The target is a bacterial type II toxin-antitoxin system toxin of the RelE/ParE family.

Target sequence: MFTIELTQSAYRHLEAFKRFDRNQILDGIKAQLSYQPLEGTKNKKWLRQNPLADWELRIDPYRIFYDVDETQQIVRILAIGIKKRHKLIIENEEVTL

Starting minibinder sequence: DDLRDLLSRITIFPVRDPNAPPPEAFVIVSLDPNGLFFVRFTRDEDGKITLTVKSDDTDGPVTVPVTPEQVNNPKALRKVIAEAVRRLLQ

Predicted complex (target, then binder):
Amino acid sequence: MFTIELTQSAYRHLEAFKRFDRNQILDGIKAQLSYQPLEGTKNKKWLRQNPLADWELRIDPYRIFYDVDETQQIVRILAIGIKKRHKLIIENEEVTL
Amino acid sequence: DDLRDLLSRITIFPVRDPNAPPPEAFVIVSLDPNGLFFVRFTRDEDGKITLTVKSDDTDGPVTVPVTPEQVNNPKALRKVIAEAVRRLLQ
């Protein structure tokens, strides 16, 4: 079972969401990333060359970007965004992958 | 009893940067009705560590001193966090 950690950036992203959204995001992270974070699914996909992370977790409308340290058994949440009008928004800015 | 019940309902998400003294903050998920609590560790120049817990729904933070042993022991850390959350909720 993997330990889940956030970077300071991801923490700041999460803190900016409202209480309901934060609960939805954290529940989804715990449910889907505690086990087999490296197993590709409809909601977990590996990302090629991008500025955010190696992996993306989808919890509609949210997008969670994470790396995995298999040696330490850590999932590190690097960024948290939301899809609005087909655009990925992080900290009120559109981000292009 | 209240502390034991709270301990059974919290999940701790450490907040770390690879090059920073760990942990700098935690995000705690409590099941209804308590919500989320934000936990920060601060180290002073003497090496003393304090833990600050706050929530959107409370008037102010709770700050408690913590030992390196408590920070480095997951069970001890979980208990200290739960106790601080309980004080914040009073």

All structures and binding outcomes described here are computed predictions rather than measurements.

## Round 1

The binder receives asparagine in place of Val29, aspartate in place of Asn34 and asparagine in place of Lys54. Val29 has no stable target contact, while Asn34 and Lys54 graze the target's Arg19 and Glu15, respectively. The variant ranks lower than the starting design and has no reliable pose. These faint contacts do not explain the drop.

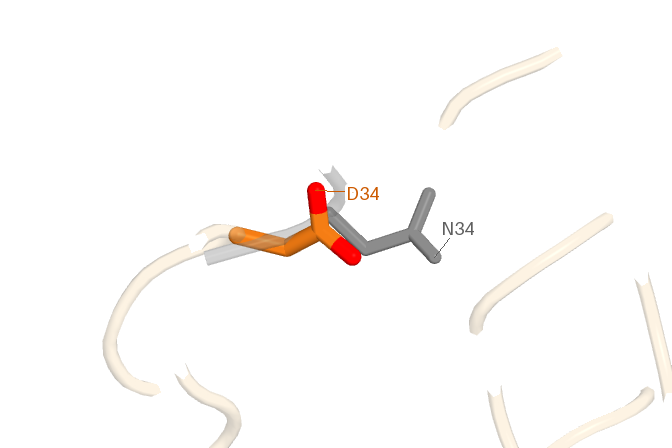
Aspartate in place of binder Asn34, with old side chains gray, new ones orange and target residues blue, though none is near enough to appear here. Throughout, dashed lines are the polar contacts of just the one model drawn; the description keeps to bonds found in a majority of the models.

## Round 2

Glutamine goes in place of the binder's Leu36, which rests against target Arg22 and Leu26, and phenylalanine in place of Asp56, which forms a salt bridge with Arg22. This design ranks lower, and its placement is uncertain. Phenylalanine cannot pair with arginine's charge, a possible cost, but the edits are not separated.

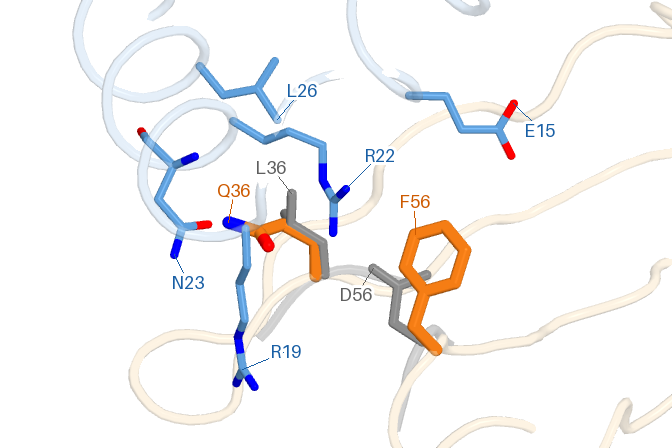
Phenylalanine at binder position 56 and glutamine at 36, overlaid on the earlier pose near target Arg19, Arg22 and Leu26.

## Round 3

The binder takes histidine in place of Phe13, proline in place of Arg16 and asparagine in place of Asp17. On the target, Phe13 contacts Ile4, Leu6 and Leu26, and Asp17 touches Gln8. Arg16 makes a salt bridge with target Glu5 and a backbone hydrogen bond with Leu6.

The result ranks far lower, with no dependable pose. Proline lacks both a charge and a backbone NH, and histidine is rather polar for a hydrophobic patch, so either could be responsible.

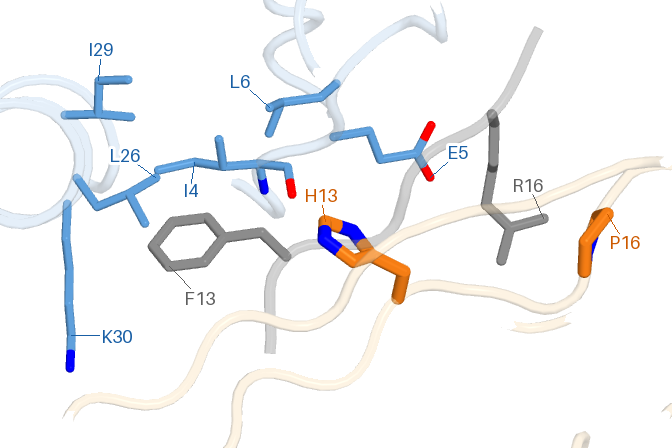
Histidine at binder position 13 and proline at 16, overlaid on the earlier pose beside target Ile4, Glu5, Leu6 and Leu26.

## Round 4

The binder edits are phenylalanine in place of Val15, leucine in place of Phe26 and serine in place of Asp56. Val15 sits against target Leu6, Gln8 and Tyr11, Phe26 brushes Tyr11, and Asp56 pairs with Arg22. The variant ranks much lower and cannot be positioned with confidence. Crowding at position 15 and loss of the salt bridge are both plausible causes.

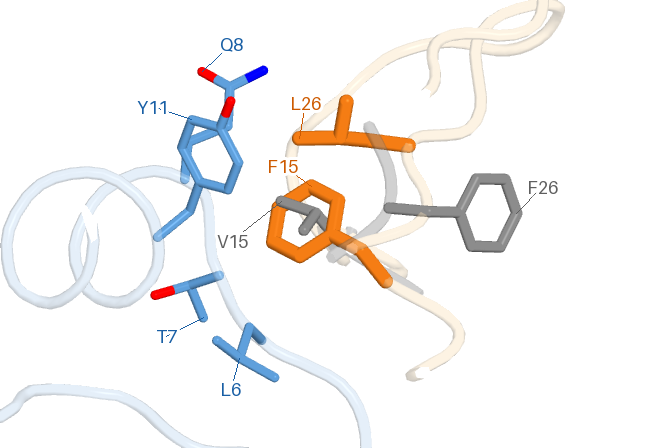
Phenylalanine at binder position 15 and leucine at 26, with target Leu6, Gln8 and Tyr11.

## Round 5

The binder now gets tyrosine in place of Phe13, leucine in place of Ile28 and glutamine in place of Gly35. Phe13 lies on target Ile4, Leu6 and Leu26, Ile28 has no lasting contact, and Gly35 just reaches Arg19. This combination ranks higher, and all three edits are carried forward.

Leu28 meets target Leu6, Tyr11 and Leu14. Tyr13 keeps Ile4 and Leu26 but loses Leu6, and Gln35 makes no consistent contact. Elsewhere, binder Asn34 and Val39 gain hydrogen bonds to target Asn23 and Tyr11, while Thr11 lets go of Lys30. Added hydrophobic burial at position 28 may explain the gain, though that edit is not tested alone.

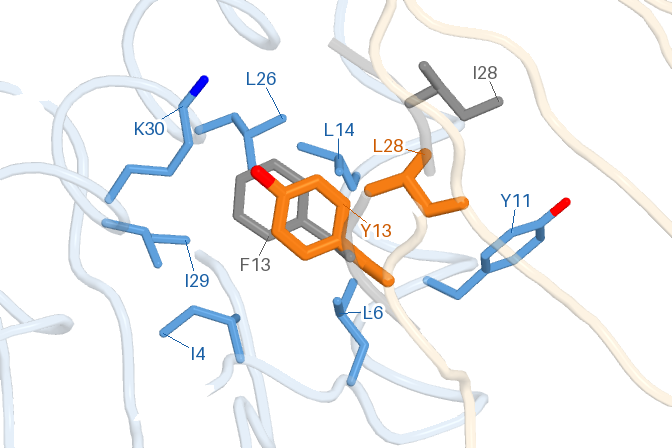
Tyrosine at binder position 13 and leucine at 28, among target Ile4, Leu6, Tyr11, Leu14 and Leu26.

## Round 6

Tyrosine is put in place of Pro22, a binder loop residue touching target Gln8, and threonine in place of Gln35, which has no regular target contact. The design ranks higher and becomes the best design so far, with both edits retained.

Neither new side chain holds a steady contact. However, binder Arg16 gains a backbone hydrogen bond to target Arg76, and Asp17 bonds to the backbone of Gln8, while Phe26 loses its packing on Gln8 and Tyr11. The benefit may be indirect, through a resettling of the loop.

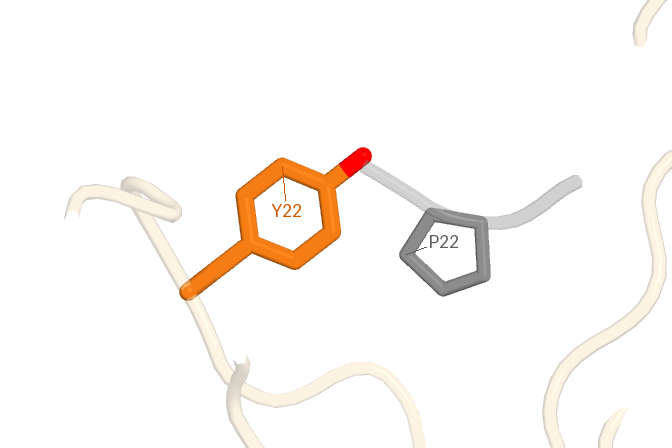
Tyrosine in place of binder Pro22, with the old binder overlaid on the new pose and no target residue within drawing range.

## Round 7

The binder carries tryptophan in place of Tyr13, leucine in place of Glu24 and tryptophan in place of Val39. On the target, Tyr13 contacts Ile4 and Leu26, Glu24 hydrogen-bonds to Gln8, and Val39 skims Tyr11. The variant ranks far lower than the best design so far.

Trp13 reaches further, adding target Leu6, Ile29 and Lys30, and Trp39 makes a backbone hydrogen bond to Tyr11. But Leu24 merely leans on Gln8, and both loop hydrogen bonds from round 6 disappear. The wider packing may not make up for these polar losses.

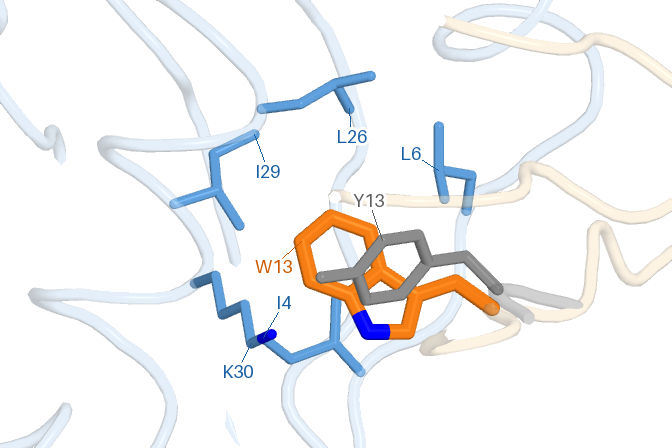
Tryptophan in place of binder Tyr13, with target Ile4, Leu6, Leu26, Ile29 and Lys30.

## Round 8

In the binder's loops, histidine goes in place of Asp17, glutamine in place of Pro18 and glutamate in place of Asp56. The old residues respectively bond to target Gln8, rest on Arg76 and pair with Arg22. A much lower ranking follows.

Glu56 preserves the salt bridge, but His17 scarcely reaches Gln8 and Gln18 loses Arg76. Binder Arg16 also trades its hydrogen bond to Arg76 for a close approach of like charges. Disruption around positions 16 to 18 seems the likelier cause.

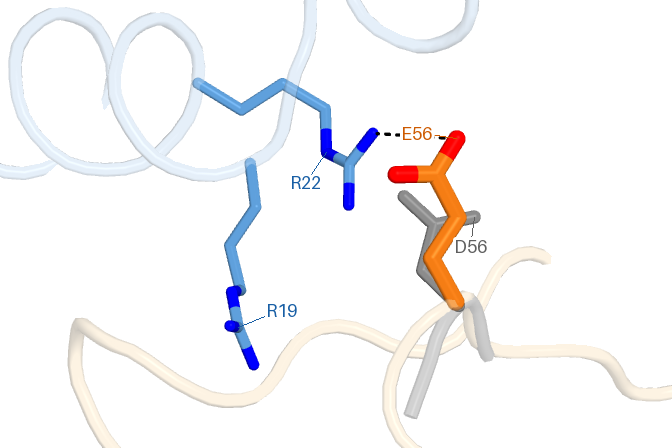
Glutamate in place of binder Asp56, near target Arg19 and Arg22.

## Round 9

This round places leucine in place of binder Tyr13, which contacts target Ile4 and Leu26, and serine in place of Asp57, the salt-bridge partner of Arg19. The design ranks far lower, without a trustworthy pose. Losing the aromatic ring, the negative charge or both could account for this.

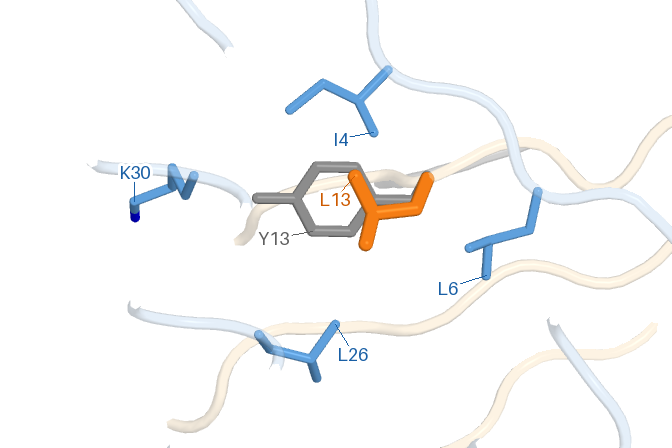
Leucine in place of binder Tyr13, with target Ile4, Leu6, Leu26 and Lys30.

## Round 10

The binder has glutamine in place of Pro14 and methionine in place of Pro18. Pro14 touches target Glu5 and shares a backbone hydrogen bond with Leu6, while Pro18 lies against Arg76. The pair ranks much lower, and no convincing pose emerges. Proline restricts the backbone, so these residues may hold the strand and loop in shape for pairing.

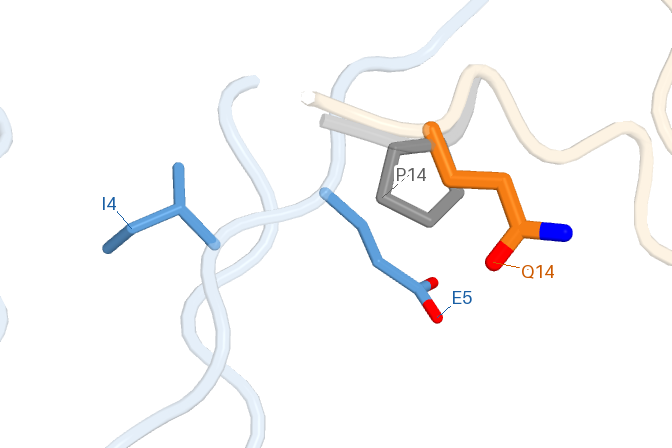
Glutamine in place of binder Pro14, beside target Ile4 and Glu5.

## Round 11

On the binder's first strand, phenylalanine goes in place of Tyr13 and isoleucine in place of Val15. Tyr13 touches target Ile4 and Leu26, and Val15 touches Leu6, Gln8 and Tyr11. Together the edits rank far lower.

Phe13 regains target Leu6, but Ile15 loses it. The binder's loop also gives up its hydrogen bonds to Arg76 and the Gln8 backbone. As in round 4, a residue larger than valine may fit poorly at position 15.

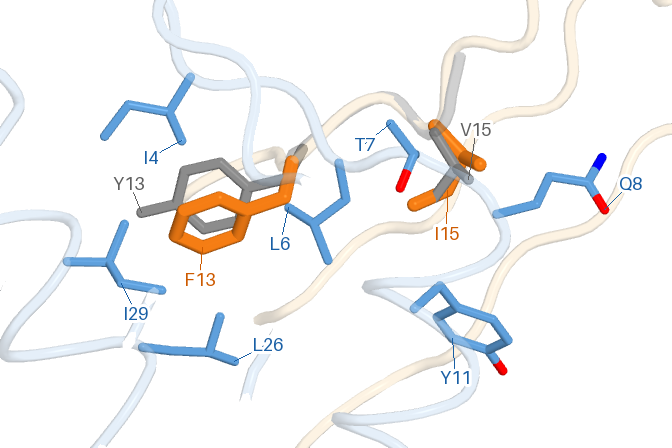
Phenylalanine at binder position 13 and isoleucine at 15, with target Ile4, Leu6, Gln8, Tyr11 and Leu26.

## Round 12

The binder takes tyrosine in place of both Leu36, which contacts target Arg22 and Leu26, and Phe38, which contacts Tyr11, Glu15 and Arg22. This variant ranks much lower, and its binding mode is unresolved. A ring at 36 or an added hydroxyl at 38 may be hard to accommodate against the target's helices.

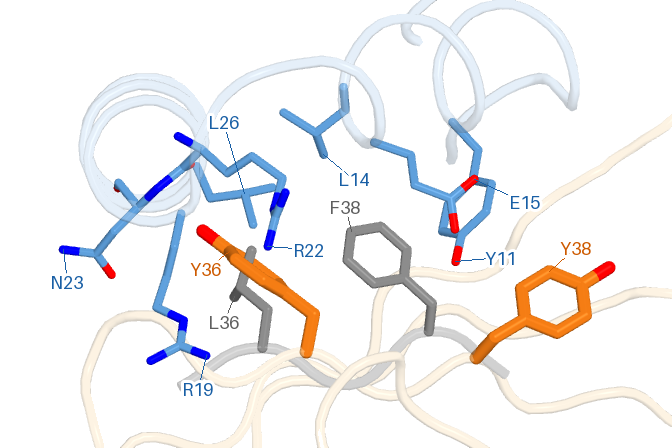
Tyrosines at binder positions 36 and 38, facing target Tyr11, Glu15, Arg22 and Leu26.

## Round 13

Methionine is tried in place of binder Phe38, which lies across target Tyr11, Glu15 and Arg22, with arginine in place of Lys54, which now forms a salt bridge with Glu15. The design ranks far lower.

Arg54 keeps the bridge, but Met38 misses Arg22, and the loop hydrogen bonds from round 6 vanish again. A flexible chain probably fills this site less well than a flat ring.

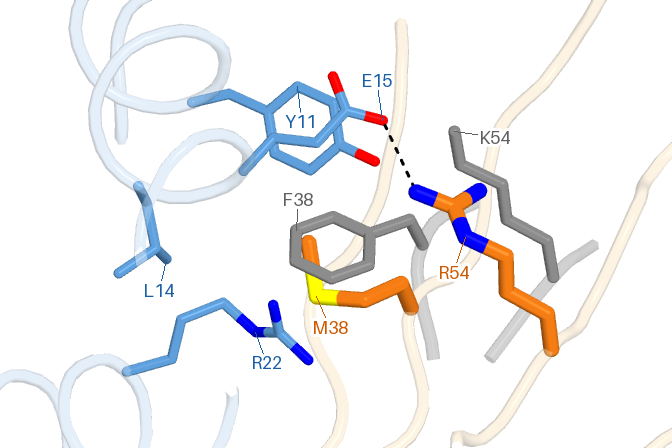
Methionine at binder position 38 and arginine at 54, with target Tyr11, Leu14, Glu15 and Arg22.

## Round 14

The binder receives leucine in place of Tyr13, which rests on target Ile4 and Leu26, and phenylalanine in place of Arg40, which rests on Tyr11. The ranking is much lower, with no secure pose. Leu13 is shared with round 9, suggesting that this patch prefers a ring, although both rounds include a second edit.

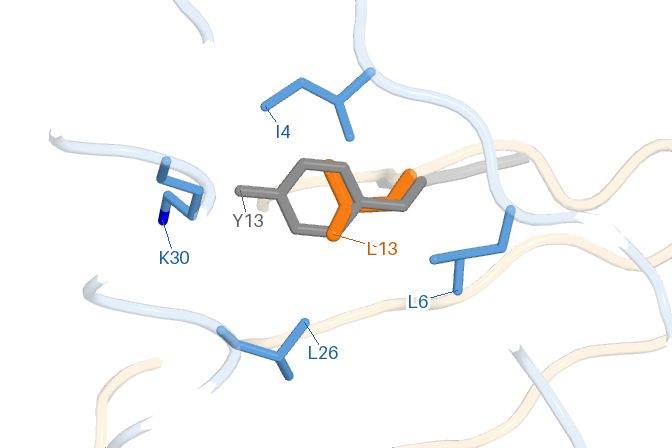
Leucine at binder position 13, near target Ile4, Leu6, Leu26 and Lys30.

## Round 15

The binder edits are glutamine in place of Asp17, histidine in place of Phe26 and methionine in place of Phe38. Asp17 bonds to the backbone of target Gln8, Phe26 grazes Tyr11, and Phe38 spans Tyr11, Glu15 and Arg22. The variant ranks far lower and lacks a credible pose. Replacements at 17 and 38 have accompanied earlier drops, so either may contribute.

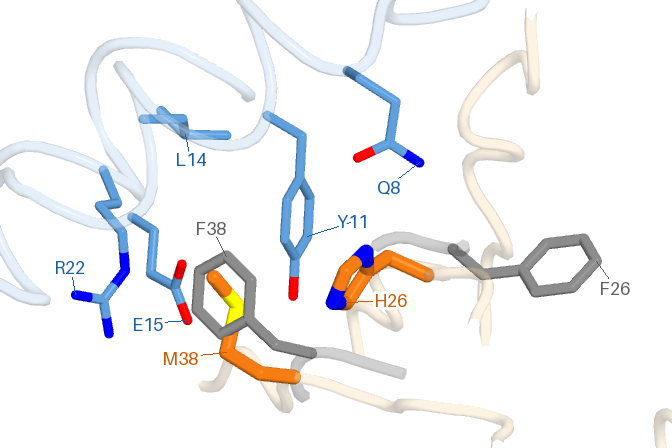
Methionine at binder position 38 and histidine at 26, with target Gln8, Tyr11, Glu15 and Arg22.

## Round 16

Phenylalanine goes in place of binder Tyr13, which contacts target Ile4 and Leu26, and glutamine in place of Leu36, which contacts Arg22 and Leu26. The design ranks higher, and both edits are kept.

Phe13 recovers target Leu6. Gln36 hydrogen-bonds to Arg22, Asn23 and the backbone of Arg19, and binder Val27 and Val29 pick up Leu6 and Leu26, respectively. An amide appears well suited to this polar stretch of helix. Each edit ranked lower in other company (rounds 2 and 11), which casts suspicion on Phe56 and Ile15, although round 2 also used a different background.

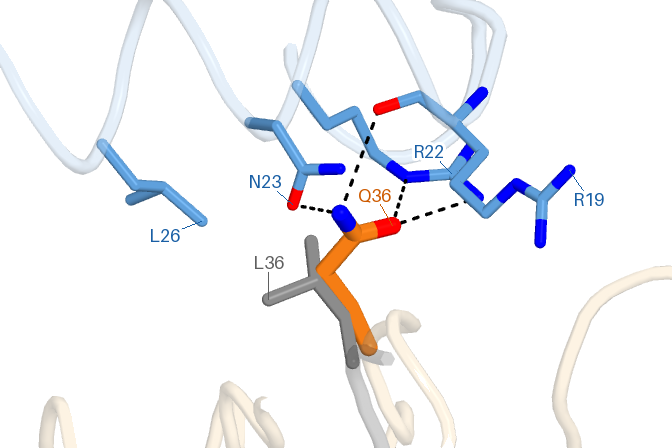
Glutamine in place of binder Leu36, with target Arg19, Arg22, Asn23 and Leu26.

## Design and target preferences

The round 16 design is the overall best, ranking far higher than the start with a confidently predicted interface. Its net changes are Tyr22, Leu28, Thr35 and Gln36.

Final sequence: DDLRDLLSRITIFPVRDPNAPYPEAFVLVSLDPNTQFFVRFTRDEDGKITLTVKSDDTDGPVTVPVTPEQVNNPKALRKVIAEAVRRLLQ

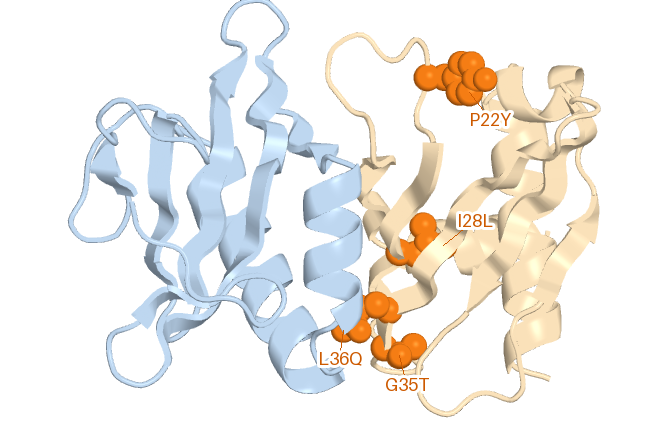
The final complex, with the target pale blue, the binder pale orange and side chains that differ from the start as orange spheres.

The predictions favor a binder strand that pairs with the backbone of target Leu6, with phenylalanine or tyrosine at 13 covering Ile4 and Leu26, proline at 14 and a compact valine at 15. In the adjoining loop, they favor Arg16 opposite target Glu5, Asp17 at Gln8 and Pro18 against Arg76.

Along the target's helices, the preferred binder has Phe38 across Tyr11, Glu15 and Arg22, and Gln36 bonding to Arg19, Arg22 and Asn23. Complementary charges flank them, with binder Lys54 facing Glu15 and Asp56 facing Arg22.

The predictions disfavor leucine or histidine at 13, extra bulk at 15, changes to loop positions 16 to 18, replacement of Phe38 and removal of the negative charge at 56. Because every round combines edits, these preferences remain inferences.